# Mutations in a minibinder against a marR-type HTH protein

The target was an HTH marR-type domain-containing protein from a marine metagenome.

Target sequence: MECGELIKQYLLNLLVVFRKNIRGQKYTLQQILILATIPDKGMDLTSLAEKIGVDNSTVTRLVDGMVRLDLVDKKKSYLDKRITIVSLTEKGDQTSEEIEKKLDIIGEEIFNQISMEHQNDIKESLLSFHWALLKYNNKV

Starting binder, 75 residues: MSEETKEIIEKLKKMIKRLEIIIEFLKRIIEKVFQENKERNDPKAAMIIIILQKIIRKLYRIIRFLRKKIEELER

The predicted pose of the binder on its target:
């Protein structure tokens, strides 16, 4: 099996896992990804668009919707008023933490599908793949 | 504002400064681990980076809480 096909199957199956586990939640997958992406001090809107793979108009609509849900705030940077900074609200921070806890549970449930004998080998392989991704992106 | 309240605010500000220093130190460790191990497959380096990034997120959440406390006391 080609590595690219394996990556495709992982991506498709992970999307199904996320969709199933957020079905009872009122937040979209895009909103969850944005909550997971914004650091506690915030980040500029253009960098957020780049990180989530959308254009500036799309990220603006997504962020404006999340402002209405009280998940994020927008404000202009003191250093450069042309730059919009997006940061988590208290509700956004709590929601992000709750999502992190749910992802921890989901990860444990997925690993429970693996025989106990192989769980450490698989975890090490996933860490090696994560390291390859960090090197490919050339950043942490 | 009472003198006791001002002393509490100053203690909280000092705690925030100390946490910010720790965060910057952890960021330097993450970068060092990444740069020093780029040439090989290193799952331990990947694990260390993930753990340190999680610690940094927790420290930022603590700072946000302390800043909110200061804001409440200054009101």
């Amino acid at each position: 099996m080609e590595c690219g096909e394996l990556i495709k199957q992982y991506l498709l199956n992970l999307l199904v896992v996320f969709r199933k586990n957020i079905r009872g939640q009122k937040y979209t997958l895009q909103q969850i990804l944005i909550l997971a992406t914004i650091p506690d001090k915030g980040m500029d809107l253009t960098s957020l668009a780049e990180k989530i793979g959308v254009d500036n108009s799309t990220v603006t609509r997504l962020v404006d919707g999340m402002v209405r849900l009280d998940l994020v705030d927008k404000k202009k940077s003191y250093l450069d008023k042309r730059i919009t900074i997006v940061s988590l609200t208290e509700k956004g921070d709590q929601t992000s933490e709750e999502i992190e806890k749910k992802l921890d549970i989901i990860g444990e449930e997925i690993f429970n599908q693996i025989s106990m004998e192989h769980q450490n080998d698989i975890k090490e392989s996933l860490l090696s793949f994560h390291w390859a991704l960090l090197k490919y992106n050339n950043k942490v | 504002m009472s003198e006791e309240t001002k002393e509490i605010i100053e203690k909280l500000k000092k705690m925030i400064k100390r946490l910010e220093i720790i965060i910057e130190f952890l960021k330097r460790i993450i970068e060092k681990v990444f740069q020093e191990n780029k040439e090989r497959n290193d799952p331990k380096a990947a694990m260390i980076i993930i753990i340190l990034q999680k610690i940094i997120r927790k420290l930022y959440r603590i700072i946000r809480f302390l800043r909110k406390k200061i804001e409440e006391l200054e009101r």

All structures and binding effects described here are computational predictions, not experimental measurements.

## Step 1: N41L and I50F

With N41L and I50F, the binder was predicted to bind much less tightly than the starting design, which remained the current lead. Loop residue N41 had hydrogen-bonded to target S128, and I50 in helix 2 had rested against target H130. Leucine cannot form that bond and phenylalanine needs more room, but the variant could not be placed reliably, so neither explanation was confirmed.

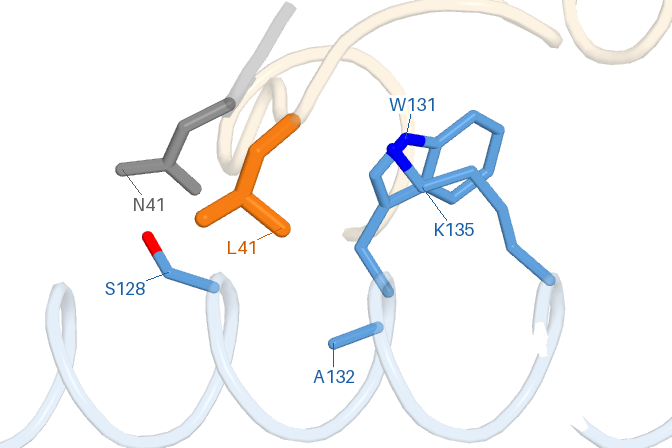
N41L near target S128, W131 and K135, with the old side chain gray, the new one orange and target residues blue. The close-ups each come from a single predicted structure, whose polar contacts are dashed; a bond that most other predictions lack is treated as absent in the text.

## Step 2: I50D and R61Q

The I50D, R61Q variant performed far worse than the current lead in the prediction. Its position on the target was uncertain. Aspartate put a charge where I50 had met target H130, while neutral glutamine could not keep the salt bridges from helix 2 residue R61 to target D93 and E100.

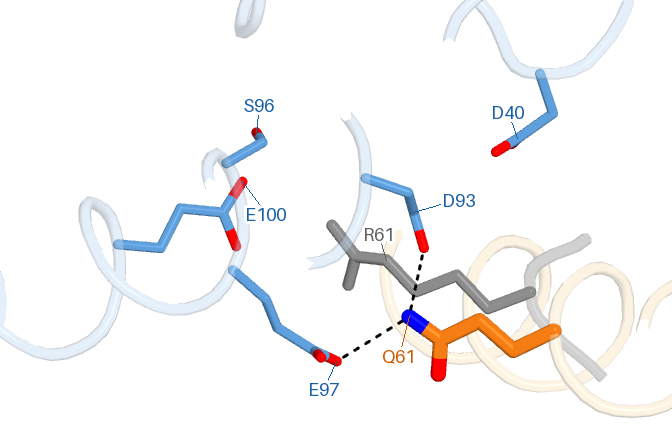
R61Q near target D93, E97 and E100.

## Step 3: D42E and I50V

Predicted binding stayed about level with D42E and I50V, and the lead was kept. E42 in the loop only grazed target W131, and V50 only grazed target H130, where both predecessors had made firmer contact. Binder I49 shifted from target W131 to L134, possibly compensating.

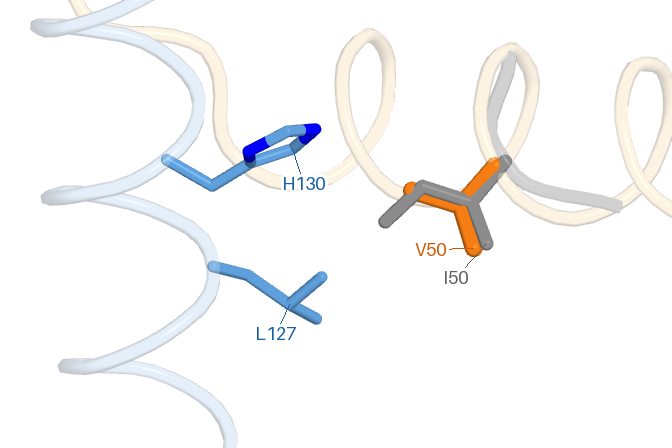
I50V near target L127 and H130.

## Step 4: A46L and Y60Q

For A46L with Y60Q, computed binding deteriorated relative to the current lead. In helix 2, A46 had fitted against target L127 and W131, and Y60 against target D40. Leucine may have crowded the first site, or the lost ring may have mattered at the second; no dependable complex emerged to distinguish these.

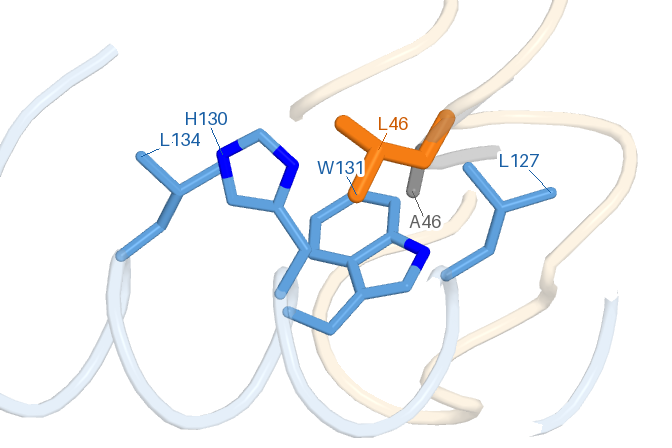
A46L near target L127, H130, W131 and L134.

## Step 5: F34Y, R61P and R64S

The form carrying F34Y, R61P and R64S was predicted to perform far worse than the current lead. Its binding mode was unresolved. F34 in helix 1 had nestled among target W131, L134, K135 and N138 to V140. Tyrosine added a hydroxyl there, proline probably distorted helix 2, and serine could not retain the salt bridge from R64 to target D40.

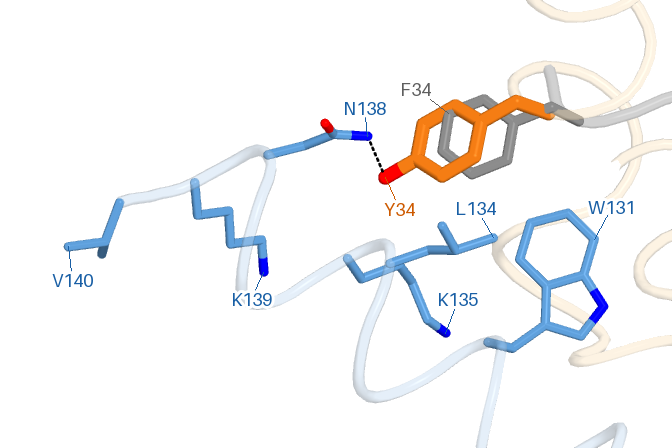
F34Y near target W131, L134, K135 and V140.

## Step 6: E31A and I50Y

Predicted affinity declined sharply with E31A and I50Y, and no reliable pose was found. E31 in helix 1 had only brushed target V140, making position 50 the likelier cause. Aromatic or charged residues there had each accompanied large losses while valine was tolerated, suggesting that target H130 suited a compact aliphatic neighbor.

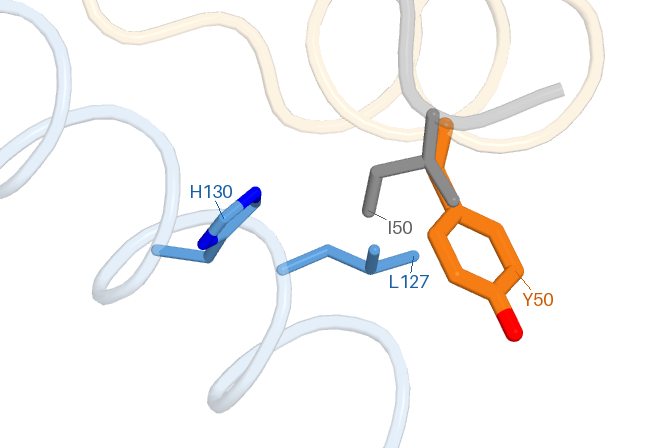
I50Y near target L127 and H130.

## Step 7: K38D, R40M and M47P

With K38D, R40M and M47P, the modelled binder held the target far less tightly and had no well-defined placement. In the loop, K38 had hydrogen-bonded to target N138, and R40 had made a backbone hydrogen bond with target W131. Charge reversal may have broken the former, while proline both removed the M47 side chain from target L127 and risked disrupting helix 2.

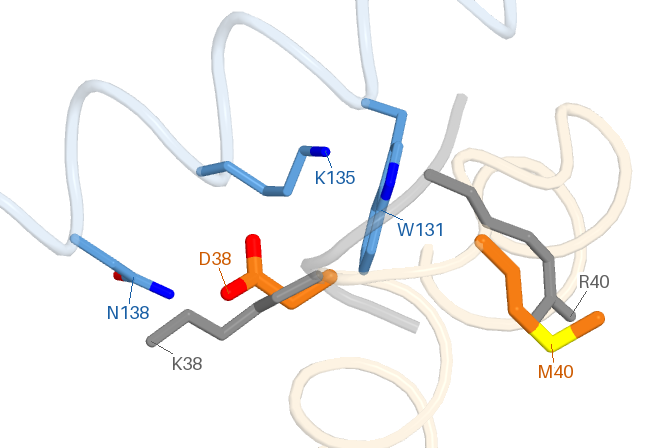
K38D and R40M near target W131, K135 and N138.

## Step 8: F34M, R61Y and K68R

The F34M, R61Y, K68R variant fared far worse than the current lead in the computation. Methionine gave up the flat ring beside target W131, and tyrosine lacked the charge that had paired with target D93 and E100. Arginine could in principle have kept the salt bridge from K68 in helix 2 to target E90, but the complex was too uncertain to tell.

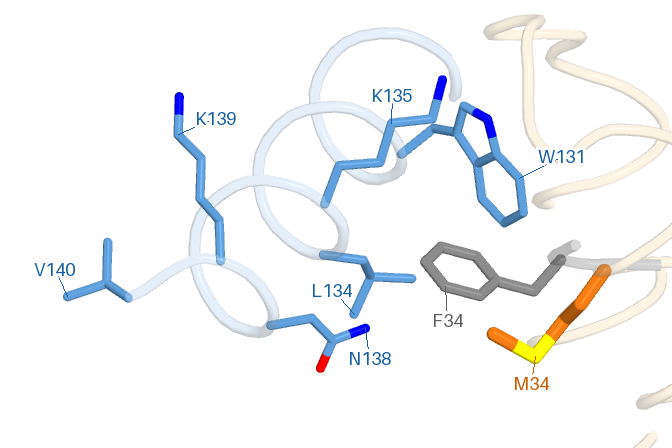
F34M near target W131, L134, K135 and V140.

## Step 9: F34L, R40K and Y60H

Predicted binding dropped with F34L, R40K and Y60H, again without a trustworthy pose. Lysine kept the loop's charge, and histidine kept a ring at the position facing target D40. Leucine may have filled the site around target W131 and L134 less completely than phenylalanine, although its effect was not isolated.

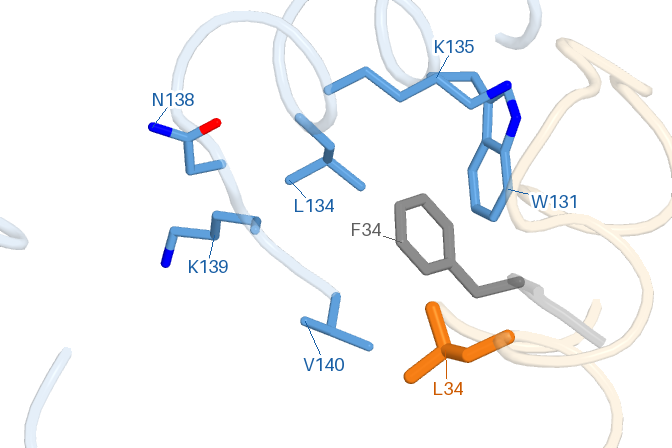
F34L near target W131, L134, K135 and V140.

## Step 10: E20Q and I49L

Relative to the current lead, expected binding weakened with E20Q and I49L. Glutamine removed the charge that had paired E20 in helix 1 with target K41, and leucine altered the branching of a helix 2 side chain touching target W131 and V140. The variant had no settled placement, leaving the cause open.

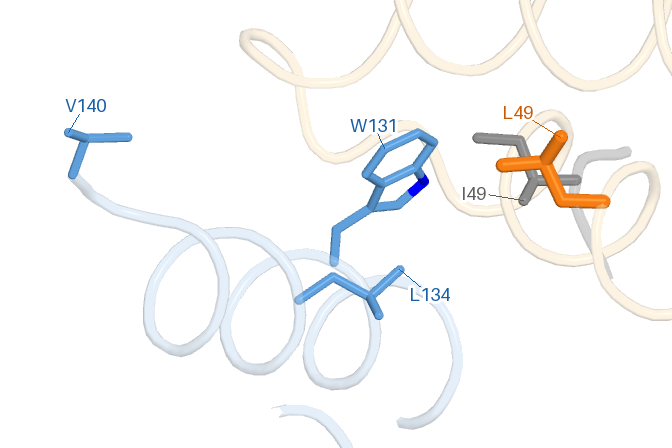
I49L near target W131, L134 and V140.

## Step 11: P43E and R64E

The P43E, R64E form performed far worse than the current lead in the prediction. Loop residue P43 had lain against target E124 and L127, and R64 had paired with target D40. Both mutations put negative charge near target acids, so repulsion was plausible, though no reliable structure showed it.

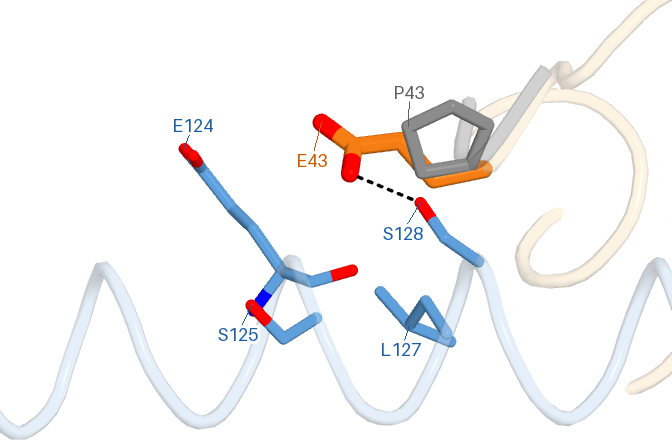
P43E near target E124, L127 and S128.

## Step 12: N37Q and D42L

Computed affinity declined with N37Q and D42L, and the starting design remained the lead. N37 in helix 1 and D42 in the loop had both touched target W131. The bulkier replacements may have fitted poorly around its ring, but their contacts could not be established.

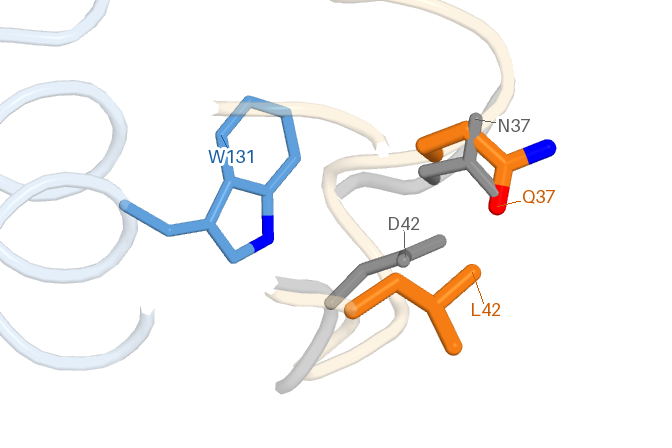
N37Q and D42L near target W131.

## Step 13: R40E and D42S

With R40E and D42S, the binder was predicted to bind more tightly, and this variant became the current lead. E40 kept the backbone hydrogen bond with target W131 and added one with target K135. S42 still touched target W131, although binder I49 no longer did. A small polar residue and the loss of a positive charge near target K135 may have let the loop settle better.

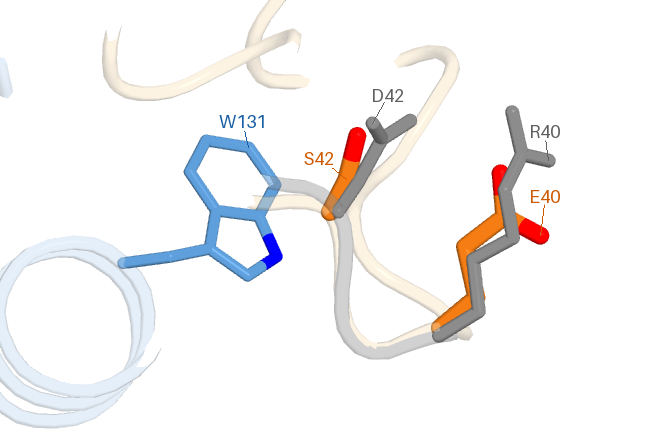
R40E and D42S near target W131.

## Step 14: R61H, F65R and K68F

The R61H, F65R, K68F variant outperformed the current lead in the prediction and replaced it. H61 exchanged the salt bridges with target D93 and E100 for hydrogen bonds, and lay against target D93, S96 and E97. F65 had made no stable contact, whereas R65 paired with target E97. F68 gave up the salt bridge to target E90 but rested against target T89 and E90.

Helix 2 thus kept a positive charge facing this acidic surface, which may explain why losing R61 was tolerated here. Binder Y60 also reached target P39, and binder I63 met target D40, while binder E20 came close to that like-charged aspartate.

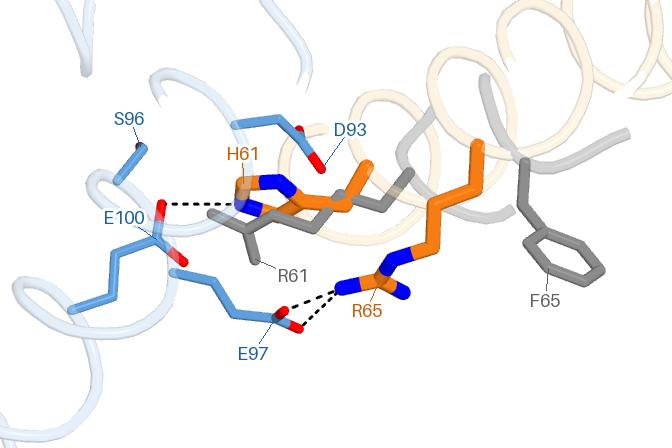
R61H and F65R near target D93, S96, E97 and E100.

## Step 15: F34Y, N37V and R67G

Predicted binding fell with F34Y, N37V and R67G, so the lead was unchanged. Of the broad site that F34 had occupied, Y34 retained only target W131, which V37 also still touched. Glycine in helix 2 removed the salt bridge and hydrogen bond from R67 to target D40. Binder I30, K38 and E40 lost contacts with target V140, N138 and K135, respectively, suggesting that the added hydroxyl unsettled this region.

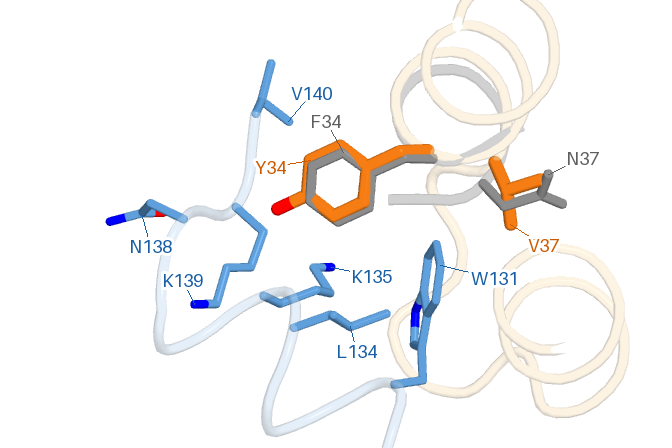
F34Y and N37V near target W131, L134, K135 and V140.

## Step 16: E20R and I63V

For E20R with I63V, computed binding improved, and the variant became the current lead. E20 had paired with target K41 but sat close to target D40. R20 formed a salt bridge with that aspartate and still lay against target K41, plausibly turning repulsion into attraction. V63 kept its predecessor's contact with target D40, while binder R67 lost its salt bridge there.

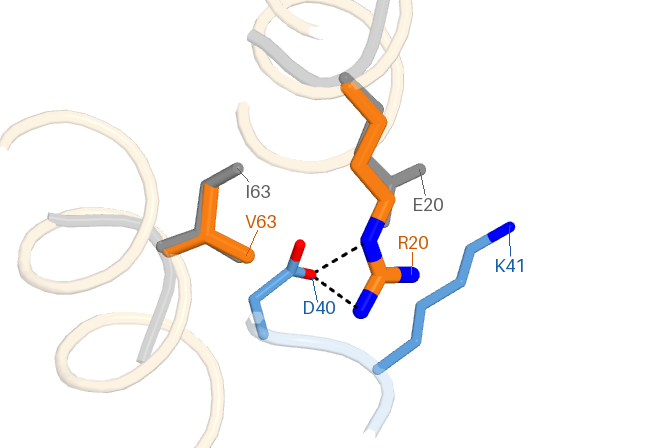
E20R and I63V near target D40 and K41.

## Step 17: N41D, K54R and Y60H

The N41D, K54R, Y60H form was predicted to perform on a par with the current lead, which was retained. Like N41 in the lead, D41 only skimmed target S128, W131 and K135. R54 in helix 2 turned a marginal contact with target D104 into a salt bridge. H60 stayed against target P39 and D40 and added hydrogen bonds to the latter. These new contacts did not explain the level outcome.

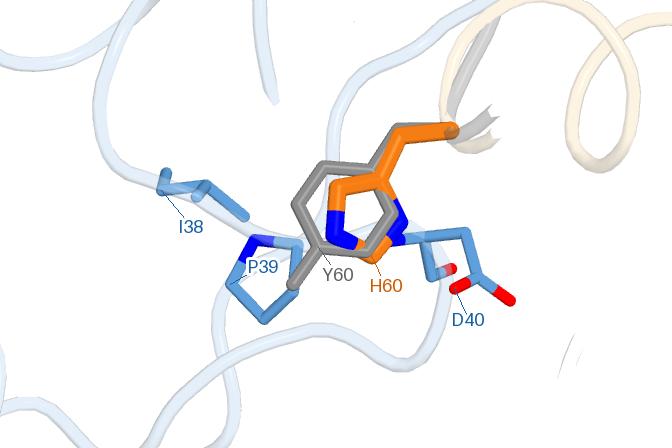
Y60H near target I38, P39 and D40.

## Final design

The best design came from step 16 and was predicted to bind far better than the start, with a confidently modelled interface. It carried E20R, R40E, D42S, R61H, I63V, F65R and K68F.

Final sequence: MSEETKEIIEKLKKMIKRLRIIIEFLKRIIEKVFQENKEENSPKAAMIIIILQKIIRKLYHIVRRLRFKIEELER

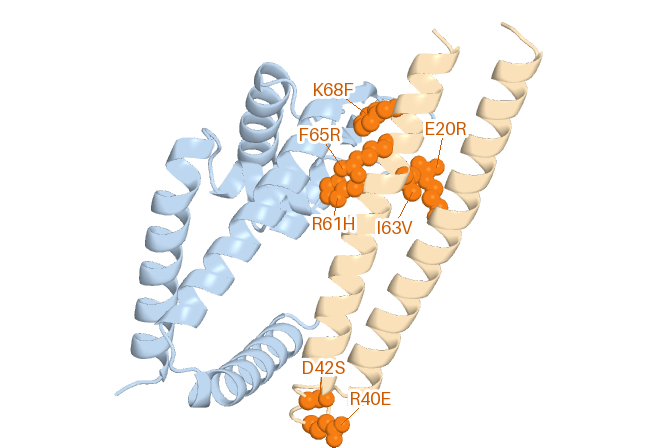
The final complex, with the target pale blue, the binder pale orange and side chains that differ from the start as orange spheres.

## What the predictions favor

Around target L127, H130, W131 and L134, the predictions favor close, largely nonpolar packing from the binder: phenylalanine at 34, proline at 43, alanine at 46 and a compact aliphatic residue at 50. Binder N37, S42, A45, M47 and I49 completed this patch, with hydrogen bonds from K38 and E40 at its edge.

Along target E90, D93, E97 and E100, they favor positive charge and hydrogen bonding from binder R57, H61, R64 and R65, with F68 covering target T89 and E90. Near target D40, they favor binder arginines at 20 and 67, and a ring at 60.

They argue against replacing binder F34, placing aromatic or charged residues at 50, introducing proline into helix 2, or setting acids opposite the target's acidic surface. Every step combined mutations, so these single-position preferences remain inferences.